Reshaping a nanobody against a DUF600 protein from Massilia

The target, a DUF600 domain-containing protein from an unclassified Massilia, or possibly one domain of it: MNQTMSEEFYQKIGSEALSWVEDYGGKMLVYAELDDGFIAASMVYESKTPGEATFKFCPSELQDVITSFWENWNKTAGNKTWKVLIYLINSDDFSIDLIYPDQIDPNETATDRRTRIFKSHFPSSRIDYSDPELDDDN

The starting binder, a nanobody of 113 residues: QVQLQESGGGLVQPGGSLRLSCAASGTILGLGRMGWYRQAPGKERELVASIAFTGRIEYAESVEGRFTISRDNVKNTLYLQMNSLKPEDTAMYYCRDDFYDSWGQGTQVTVSS

Here is the predicted structure of the unmutated complex.
């Protein structure tokens, strides 16, 4: 994958993630963990109300973009397969951090790692972990 | 190497309109904050309008309400719609993308009777 193709994925991930949030306060983190045939992706974003943030599972559309990025990354000669994507949007800029298997603590569960990473990036926010899509009364 | 190309400048009467365009080849625009800047003879280059990666827009006070910045990701193009032009808007206009730390060559806008 050349530099221009990676840049297309950087744009697509950010645009897709931003399209799925309401009352956005200017900070968002997408966390995704991948393996062959598997993705677990979730996100936290701040509301416009200071000190409030919302957790949600990533919509399938966003998961598909991230999966496509991971697959195209793996097809590029010289690239090593990463395990975790951390995509941060903060102060109108983005950053990407890719975590490789040898950087993962084998004694930490994926859920604990995700929670630790969310808390480290949102230290002053109360994160609402309730999933409104799962709280439907039907 | 990133190459930015401004177009759409020209001579226009006061109260008129122009639309500036900024295109790039070989790269994706808008990964950083993109902006339009202007420089009149003997003046420092000043920010006119900018649009962030997230789509958040800022305008210089002198142009707010008259100018509109927009970005078309499909055409990979940044625009500046300039309405109600005044003689003090006369300047060379430049496009910039902060991700690449790159400037265009500029396009001249002249507002004169």
């Amino acid at each position: 994958m050349n530099q221009t193709m990676s840049e297309e994925f950087y744009q697509k991930i950010g645009s897709e993630a931003l399209s799925w949030v309401e009352d956005y306060g200017g900070k968002m983190l997408v966390y995704a963990e991948l393996d062959d045939g598997f993705i677990a992706a979730s996100m936290v974003y701040e509301s416009k109300t200071p000190g409030e943030a919302t957790f949600k599972f990533c919509p399938s559309e966003l998961q598909d973009v991230i999966t496509s990025f991971w697959e195209n990354w793996n097809k590029t000669a010289g690239n090593k397969t990463w395990k975790v994507l951390i995509y941060l949007i903060n102060s109108d800029d983005f950053s990407i951090d890719l975590i490789y298997p040898d950087q993962i603590d084998p004694n930490e569960t994926a859920t604990d790692r995700r929670t630790r990473i969310f808390k480290s990036h949102f230290p002053s926010s109360r994160i609402d972990y309730s999933d409104p899509e799962l709280d439907d009364d039907n | 190497q990133v190459q930015l190309q401004e177009s759409g400048g020209g001579l226009v009467q006061p109260g008129g309109s122009l639309r500036l365009s900024c295109a790039a080849s070989g790269t994706i625009l808008g990964l950083g904050r993109m902006g339009w800047y202007r420089q009149a003879p003997g003046k420092e280059r000043e920010l006119v309008a900018s649009i962030a990666f997230t789509g958040r827009i800022e305008y210089a006070e002198s142009v707010e309400g008259r100018f509109t910045i927009s970005r078309d990701n499909v055409k990979n193009t940044l625009y500046l719609q300039m309405n109600s032009l005044k003689p003090e808007d006369t300047a060379m206009y430049y496009c910039r993308d902060d991700f690449y730390d790159s400037w265009g060559q500029g396009t001249q806008v002249t507002v004169s009777s």

The site on the target combines helical residues (Thr4, Glu7, Glu8, Gln11, Gly14, Leu18), hydrophobic strand residues (Ile89, Phe94) and an acidic loop residue, Asp92. The nanobody meets it mainly through three loops, CDR1, CDR2 and CDR3. Numbering is sequential along each chain, not by an antibody scheme.

Each mutant is made by swapping nanobody residues in the running best, initially the starting design. All structures and binding effects are computed estimates that only experiments could confirm.

Problem. In CDR1, Thr27 grazes target Glu7, while in CDR2, Arg56 rests against target Asp92 in a salt bridge. With Thr27 to Lys and Arg56 to Tyr, is predicted binding tightened or loosened?

Solution. Greatly loosened, by the look of it, and no reliable pose emerges. Losing the charge pair may matter, but the two swaps cannot be separated.

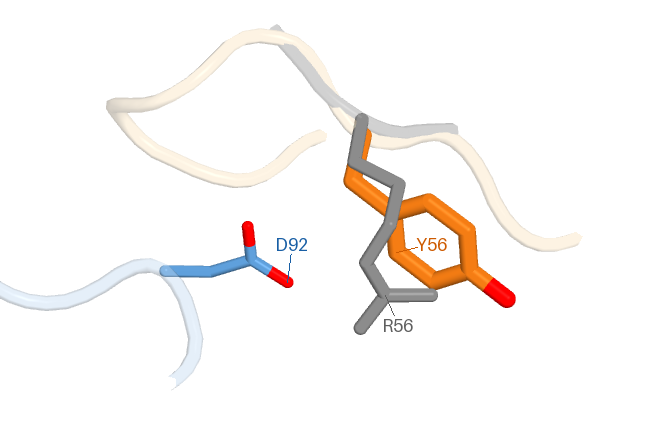
Arg56 to Tyr near target Asp92, overlaid on the earlier pose, with the old side chain gray, the new one orange and target residues blue. Throughout, dashed lines are the polar contacts of just the one model drawn; the discussion ignores those that don't recur across predictions.

Problem. Ile28 in CDR1 lies against target Thr4, Glu7 and Glu8. Suppose someone swaps Ile28 to Ser. Would that be an upgrade for binding?

Solution. No, a predicted downgrade, with the nanobody's placement uncertain. Small, polar serine probably covers this helical surface poorly.

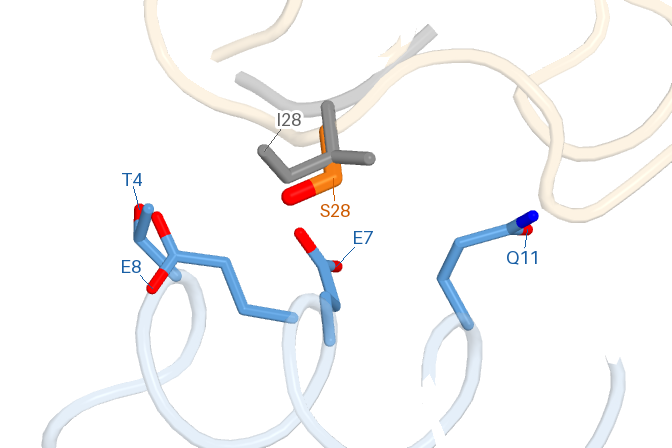
Ile28 to Ser beside target Thr4, Glu7, Glu8 and Gln11.

Problem. In CDR1, Gly26 skims target Thr4, and Thr27 skims target Glu7. Is the mutant with Gly26 to Ala and Thr27 to Val predicted to be the better binder?

Solution. No, predicted far worse, without a convincing complex. The loop may need glycine's backbone freedom, though valine could also be responsible.

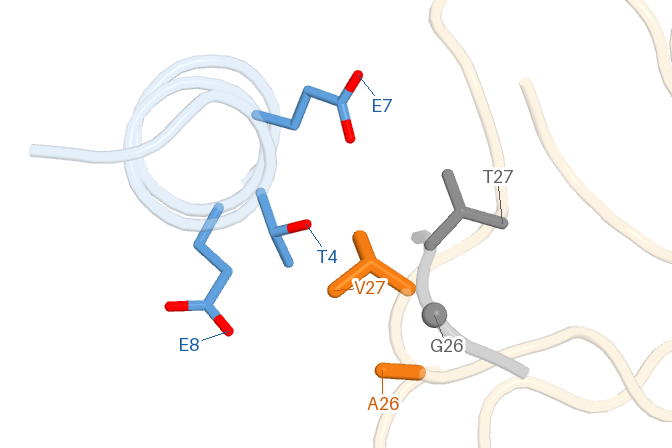
Gly26 to Ala and Thr27 to Val, overlaid near target Thr4, Glu7 and Glu8.

Problem. Leu29 in CDR1 just reaches target Gln11, and Arg56 pairs with target Asp92. With Leu29 to Arg and Arg56 to Val, is binding tightened or loosened?

Solution. Sharply loosened, the prediction says, and the docking is unsettled. Valine cannot form the salt bridge, and arginine puts a charge in place of a hydrophobic side chain. Either could hurt.

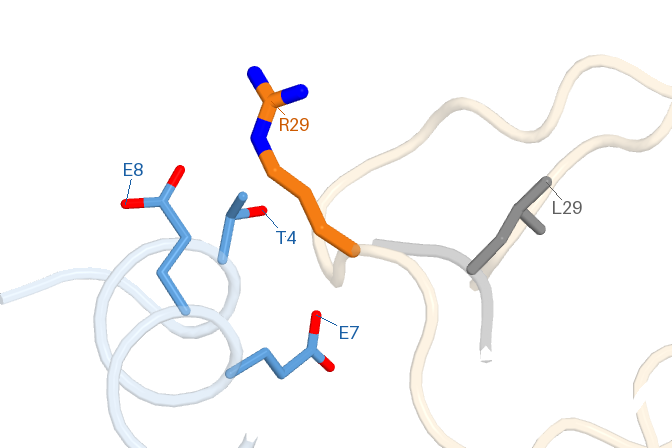
Leu29 to Arg, overlaid near target Thr4, Glu7 and Glu8.

Problem. Thr54 in CDR2 touches target Leu18 and Asp92, hydrogen bonding to the latter. Would swapping Thr54 to Ala be an upgrade for binding?

Solution. No, a computed downgrade, with no dependable pose. Alanine lacks both the hydroxyl and the branched shape, so bonding and fit may suffer together.

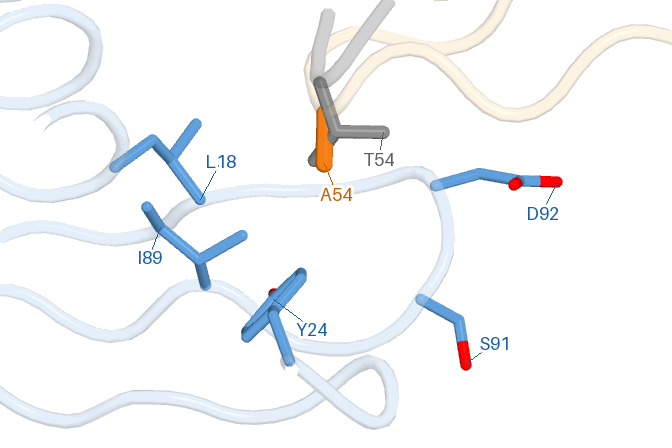
Thr54 to Ala among target Leu18, Ile89 and Asp92.

Problem. Phe53 in CDR2 nestles against target Gly14, Ile89 and Phe94. Is the Phe53 to Lys mutant predicted to be the better binder?

Solution. No, predicted much worse, and it cannot be placed reliably. Glycine leaves room on the target helix beside two hydrophobic side chains, a setting likely to suit a ring and penalize a buried charge.

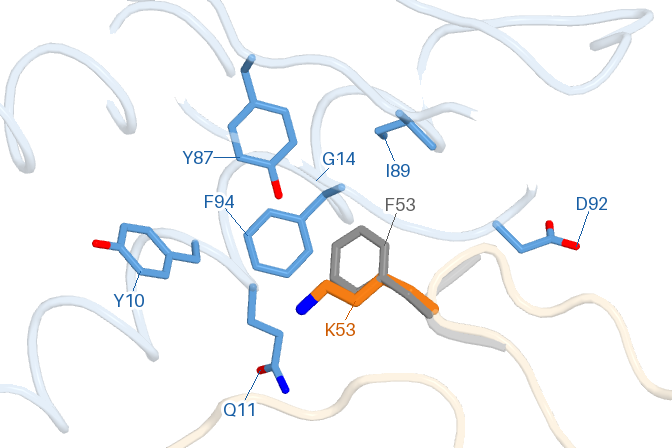
Phe53 to Lys, overlaid near target Gly14, Ile89 and Phe94.

Problem. Leu29 makes only glancing contact with target Gln11. With Leu29 to Asp, is modelled binding tightened or loosened?

Solution. Loosened a great deal, it seems, leaving no clear arrangement. So light a contact does not explain the loss. Perhaps leucine supports the loop's shape, or the acidic target helix repels aspartate.

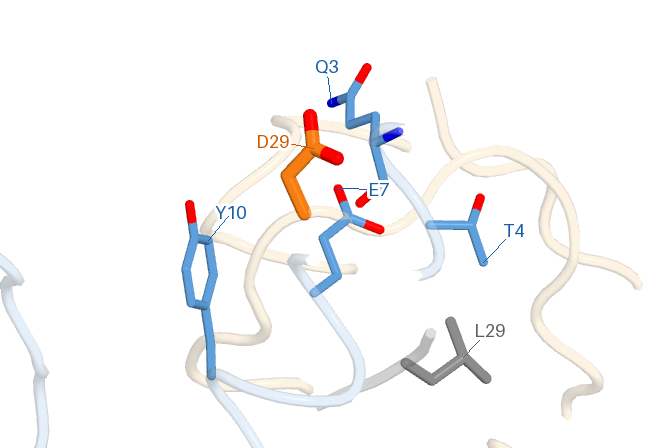
Leu29 to Asp, overlaid near target Thr4, Glu7 and Tyr10.

Problem. Tyr100 in CDR3 leans on target Glu7 and hydrogen bonds to it. Suppose someone swaps Tyr100 to His. Would that be an upgrade?

Solution. Yes, a predicted upgrade, and this mutant becomes the running best. His100 keeps the hydrogen bond without the packing, and nanobody Leu31 gains contact with target Tyr10. The smaller ring may satisfy the carboxylate while letting CDR1 settle closer.

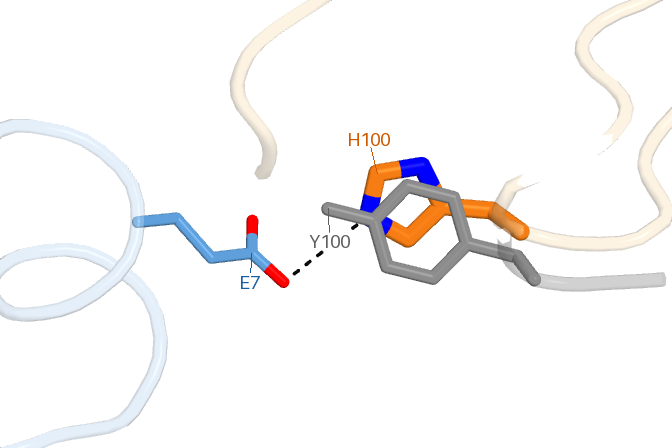
Tyr100 to His beside target Glu7.

Problem. Ile28 now contacts target Glu7, Glu8 and Gln11, while its CDR1 neighbor Leu31 spans target Glu7, Tyr10, Gln11 and Phe94. Is the mutant with Ile28 to Asp and Leu31 to Tyr predicted to bind better?

Solution. No, predicted far worse, with no trustworthy pose. Aspartate would face two glutamates, and tyrosine may overcrowd leucine's space, but their separate costs are unknown.

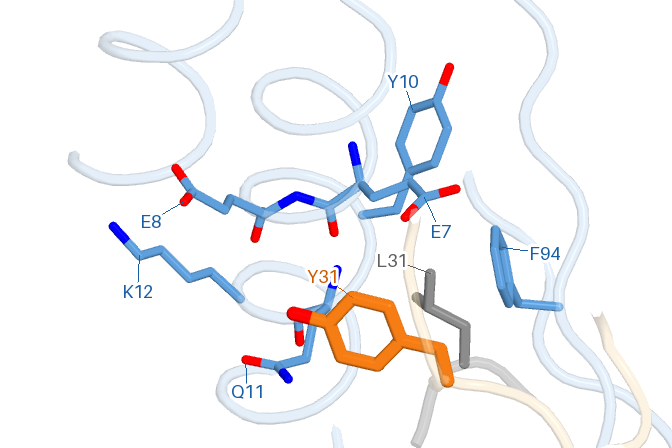
Leu31 to Tyr, overlaid near target Glu7, Tyr10, Gln11 and Phe94.

Problem. Arg33 in CDR1 forms a salt bridge with target Asp92. With Arg33 to Phe, is predicted binding tightened or loosened?

Solution. Seemingly neither, so the running best keeps arginine. Phe33 makes no consistent contact with the target. The bridge appears dispensable, perhaps because nanobody Arg56 already offers that aspartate a positive partner.

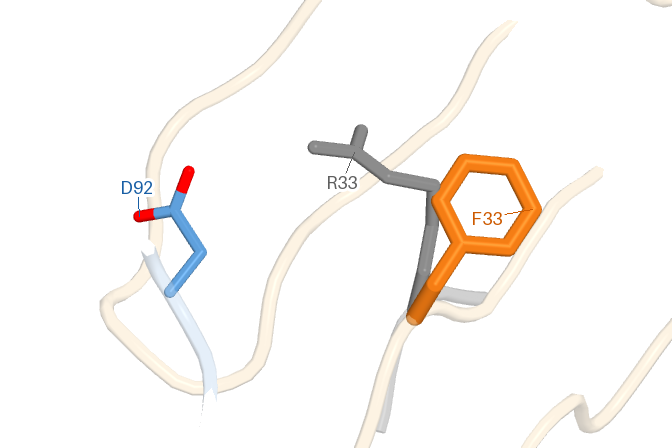
Arg33 to Phe beside target Asp92.

Problem. Thr54 hydrogen bonds to target Asp92. Suppose we swap Thr54 to Ser. Would that be an upgrade for binding?

Solution. No, a large predicted downgrade, and the pose is in doubt. Serine retains a hydroxyl, so that group alone seems insufficient. Like alanine, it lacks threonine's branching methyl, which may fill space or orient the hydrogen bond.

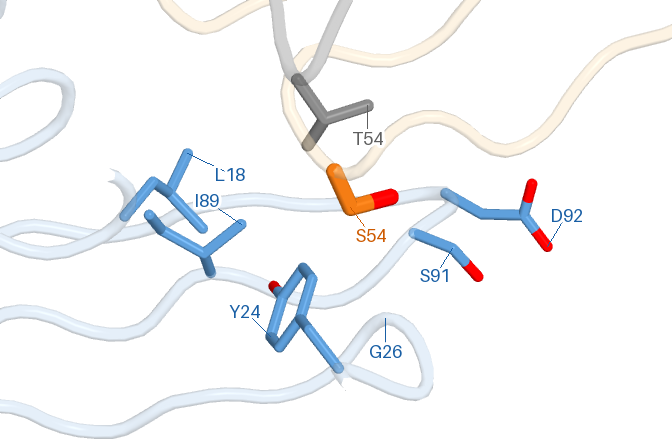
Thr54 to Ser among target Leu18, Ile89 and Asp92.

Problem. The backbone of Leu29 now hydrogen bonds to target Gln11, and Arg33 pairs with target Asp92. Is the mutant with Leu29 to Ser and Arg33 to Ser predicted to be the better binder?

Solution. No, predicted much worse, with no well-defined complex. Since phenylalanine can replace Arg33, suspicion falls on losing Leu29, although neither serine is tested alone.

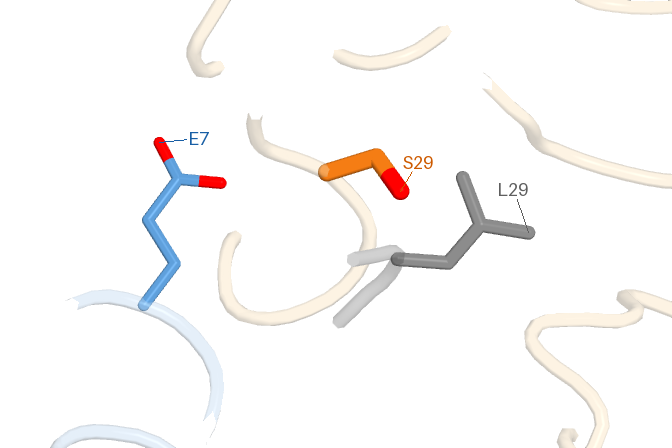
Leu29 to Ser, overlaid near target Glu7.

Problem. Phe53 covers target Gly14, Ile89 and Phe94. With Phe53 to Leu, is binding tightened or loosened?

Solution. Greatly loosened, as computed, and the placement is unreliable. With lysine and leucine both faring badly, the patch probably needs the ring's size and flatness as well as its hydrophobicity.

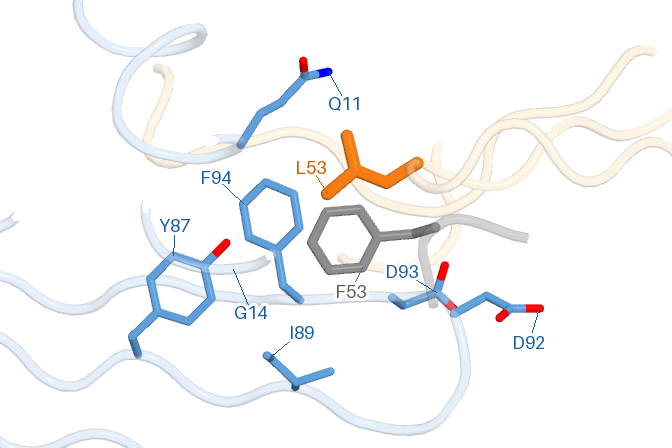
Phe53 to Leu among target Gly14, Ile89 and Phe94.

Problem. In the running best, Thr27 hydrogen bonds to target Glu7. Would swapping Thr27 to Ala be an upgrade?

Solution. Yes, an expected upgrade, and Ala27 joins His100 in the running best. Alanine only brushes target Glu7, so its own contacts do not explain the gain. The backbone of nanobody Ile28 hydrogen bonds to that glutamate in this design, an arrangement that a smaller neighbor may favor.

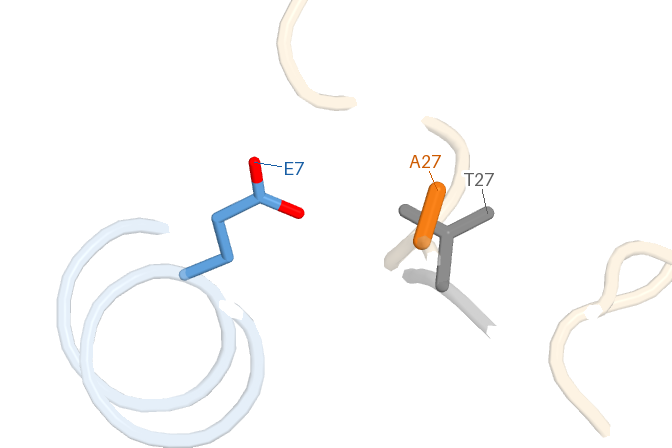
Thr27 to Ala beside target Glu7.

Problem. Ala27 lightly touches target Glu7, and Gly30 in CDR1 has no regular target partner. Is the mutant with Ala27 to Thr and Gly30 to Phe predicted to bind better?

Solution. No, predicted worse. Thr27 regains its hydrogen bond to target Glu7, the Ile28 backbone loses its own, and Phe30 scarcely reaches target Gln11. The two bonds may compete, though replacing glycine could also strain the loop.

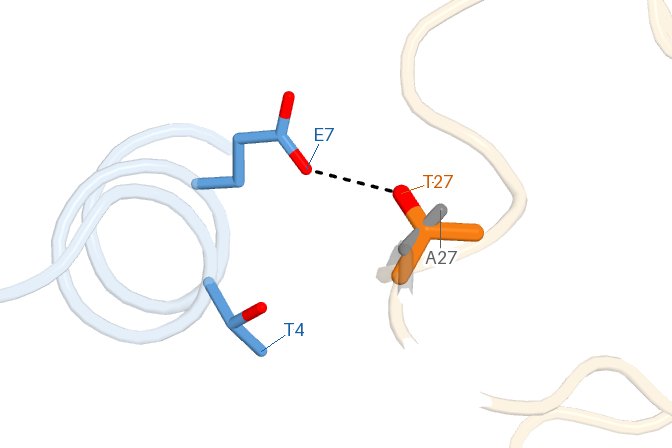
Ala27 to Thr beside target Thr4 and Glu7.

Problem. Besides its backbone bond, Ile28 presses against target Thr4, Glu7, Glu8 and Gln11. With Ile28 to His, is predicted binding tightened or loosened?

Solution. Loosened, by the look of it. His28 keeps these contacts except the one with target Thr4. Elsewhere, nanobody Leu29 loses its backbone bond to target Gln11, and Thr54 its packing against target Asp92. The polar ring may shift how both loops sit.

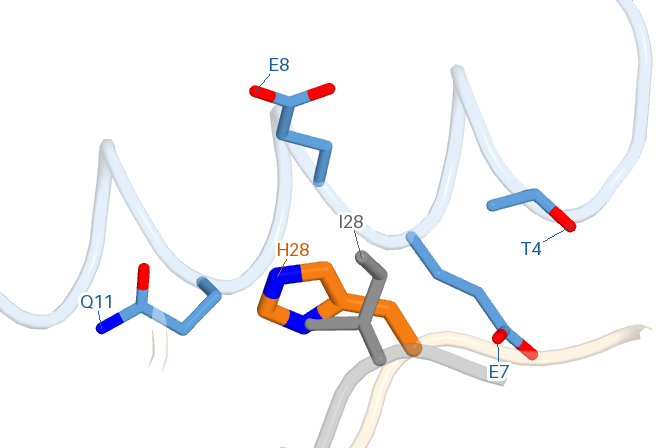
Ile28 to His beside target Thr4, Glu7, Glu8 and Gln11.

Problem. Ala27 grazes target Glu7, and Leu29 bonds through its backbone to target Gln11. Suppose someone swaps Ala27 to Thr and Leu29 to Tyr. Would that be an upgrade?

Solution. No, a steep predicted downgrade, with no credible pose. The mutant undoes a favorable swap, and bulky tyrosine may also distort the loop.

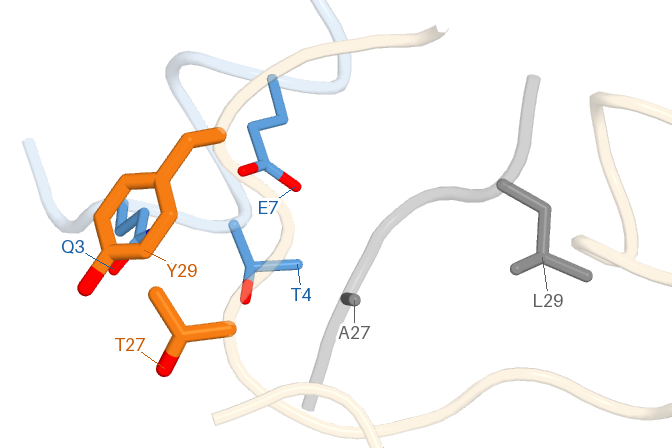
Ala27 to Thr and Leu29 to Tyr, overlaid near target Gln3, Thr4 and Glu7.

Problem. Ile28 sits against target Thr4, Glu7, Glu8 and Gln11, and Ala52 in CDR2 against target Asp92. Is the mutant with Ile28 to Val and Ala52 to Tyr predicted to be the better binder?

Solution. Yes, predicted better, and both swaps enter the running best. Val28 keeps the backbone bond to target Glu7 and all the packing except that on Thr4. Tyr52 lies against target Asp92, while nanobody Arg33 loses its salt bridge. Valine preserves a branched hydrophobic shape and tyrosine may cover more surface, but neither can be credited alone.

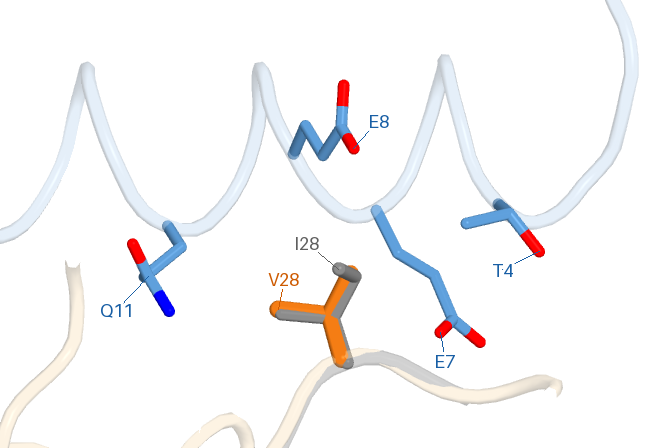
Ile28 to Val beside target Thr4, Glu7, Glu8 and Gln11.

The best design overall carries Thr27 to Ala, Ile28 to Val, Ala52 to Tyr and Tyr100 to His. It is predicted to be far better than the start, with moderate confidence in its modelled interface.

Its sequence: QVQLQESGGGLVQPGGSLRLSCAASGAVLGLGRMGWYRQAPGKERELVASIYFTGRIEYAESVEGRFTISRDNVKNTLYLQMNSLKPEDTAMYYCRDDFHDSWGQGTQVTVSS

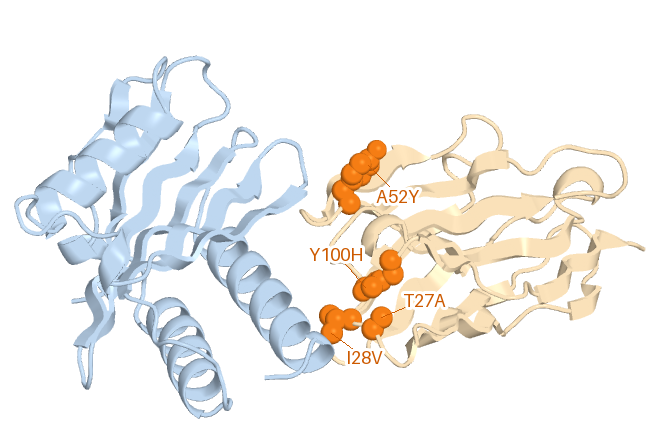
The final complex, with the target pale blue, the nanobody pale orange and side chains that differ from the start as orange spheres.

What, then, does this target want from a binder? Along its acidic helix, the predictions favor a branched hydrophobic residue at nanobody position 28 and leucine at 29, whose backbones hydrogen bond to target Glu7 and Gln11 respectively. They prefer a small alanine at 27 and a compact hydrogen bonding partner for Glu7, histidine, at 100. Nanobody Leu31 reaches from that helix to target Phe94, with supporting contacts from framework Asn73 on target Gln11 and CDR3 Phe99 on target Phe94.

For the hydrophobic patch, the predictions favor the aromatic ring of nanobody Phe53. Around target Asp92, the best design offers Thr54 for a hydrogen bond, Tyr52 for packing and Arg56 for charge, though the last two are never changed alone. The salt bridge from Arg33 appears optional.

The predictions argue against polar side chains at nanobody position 28 and against replacing Leu29, however little it seems to touch. They also discourage even conservative swaps at Phe53 and Thr54, where shape seems to matter along with chemistry.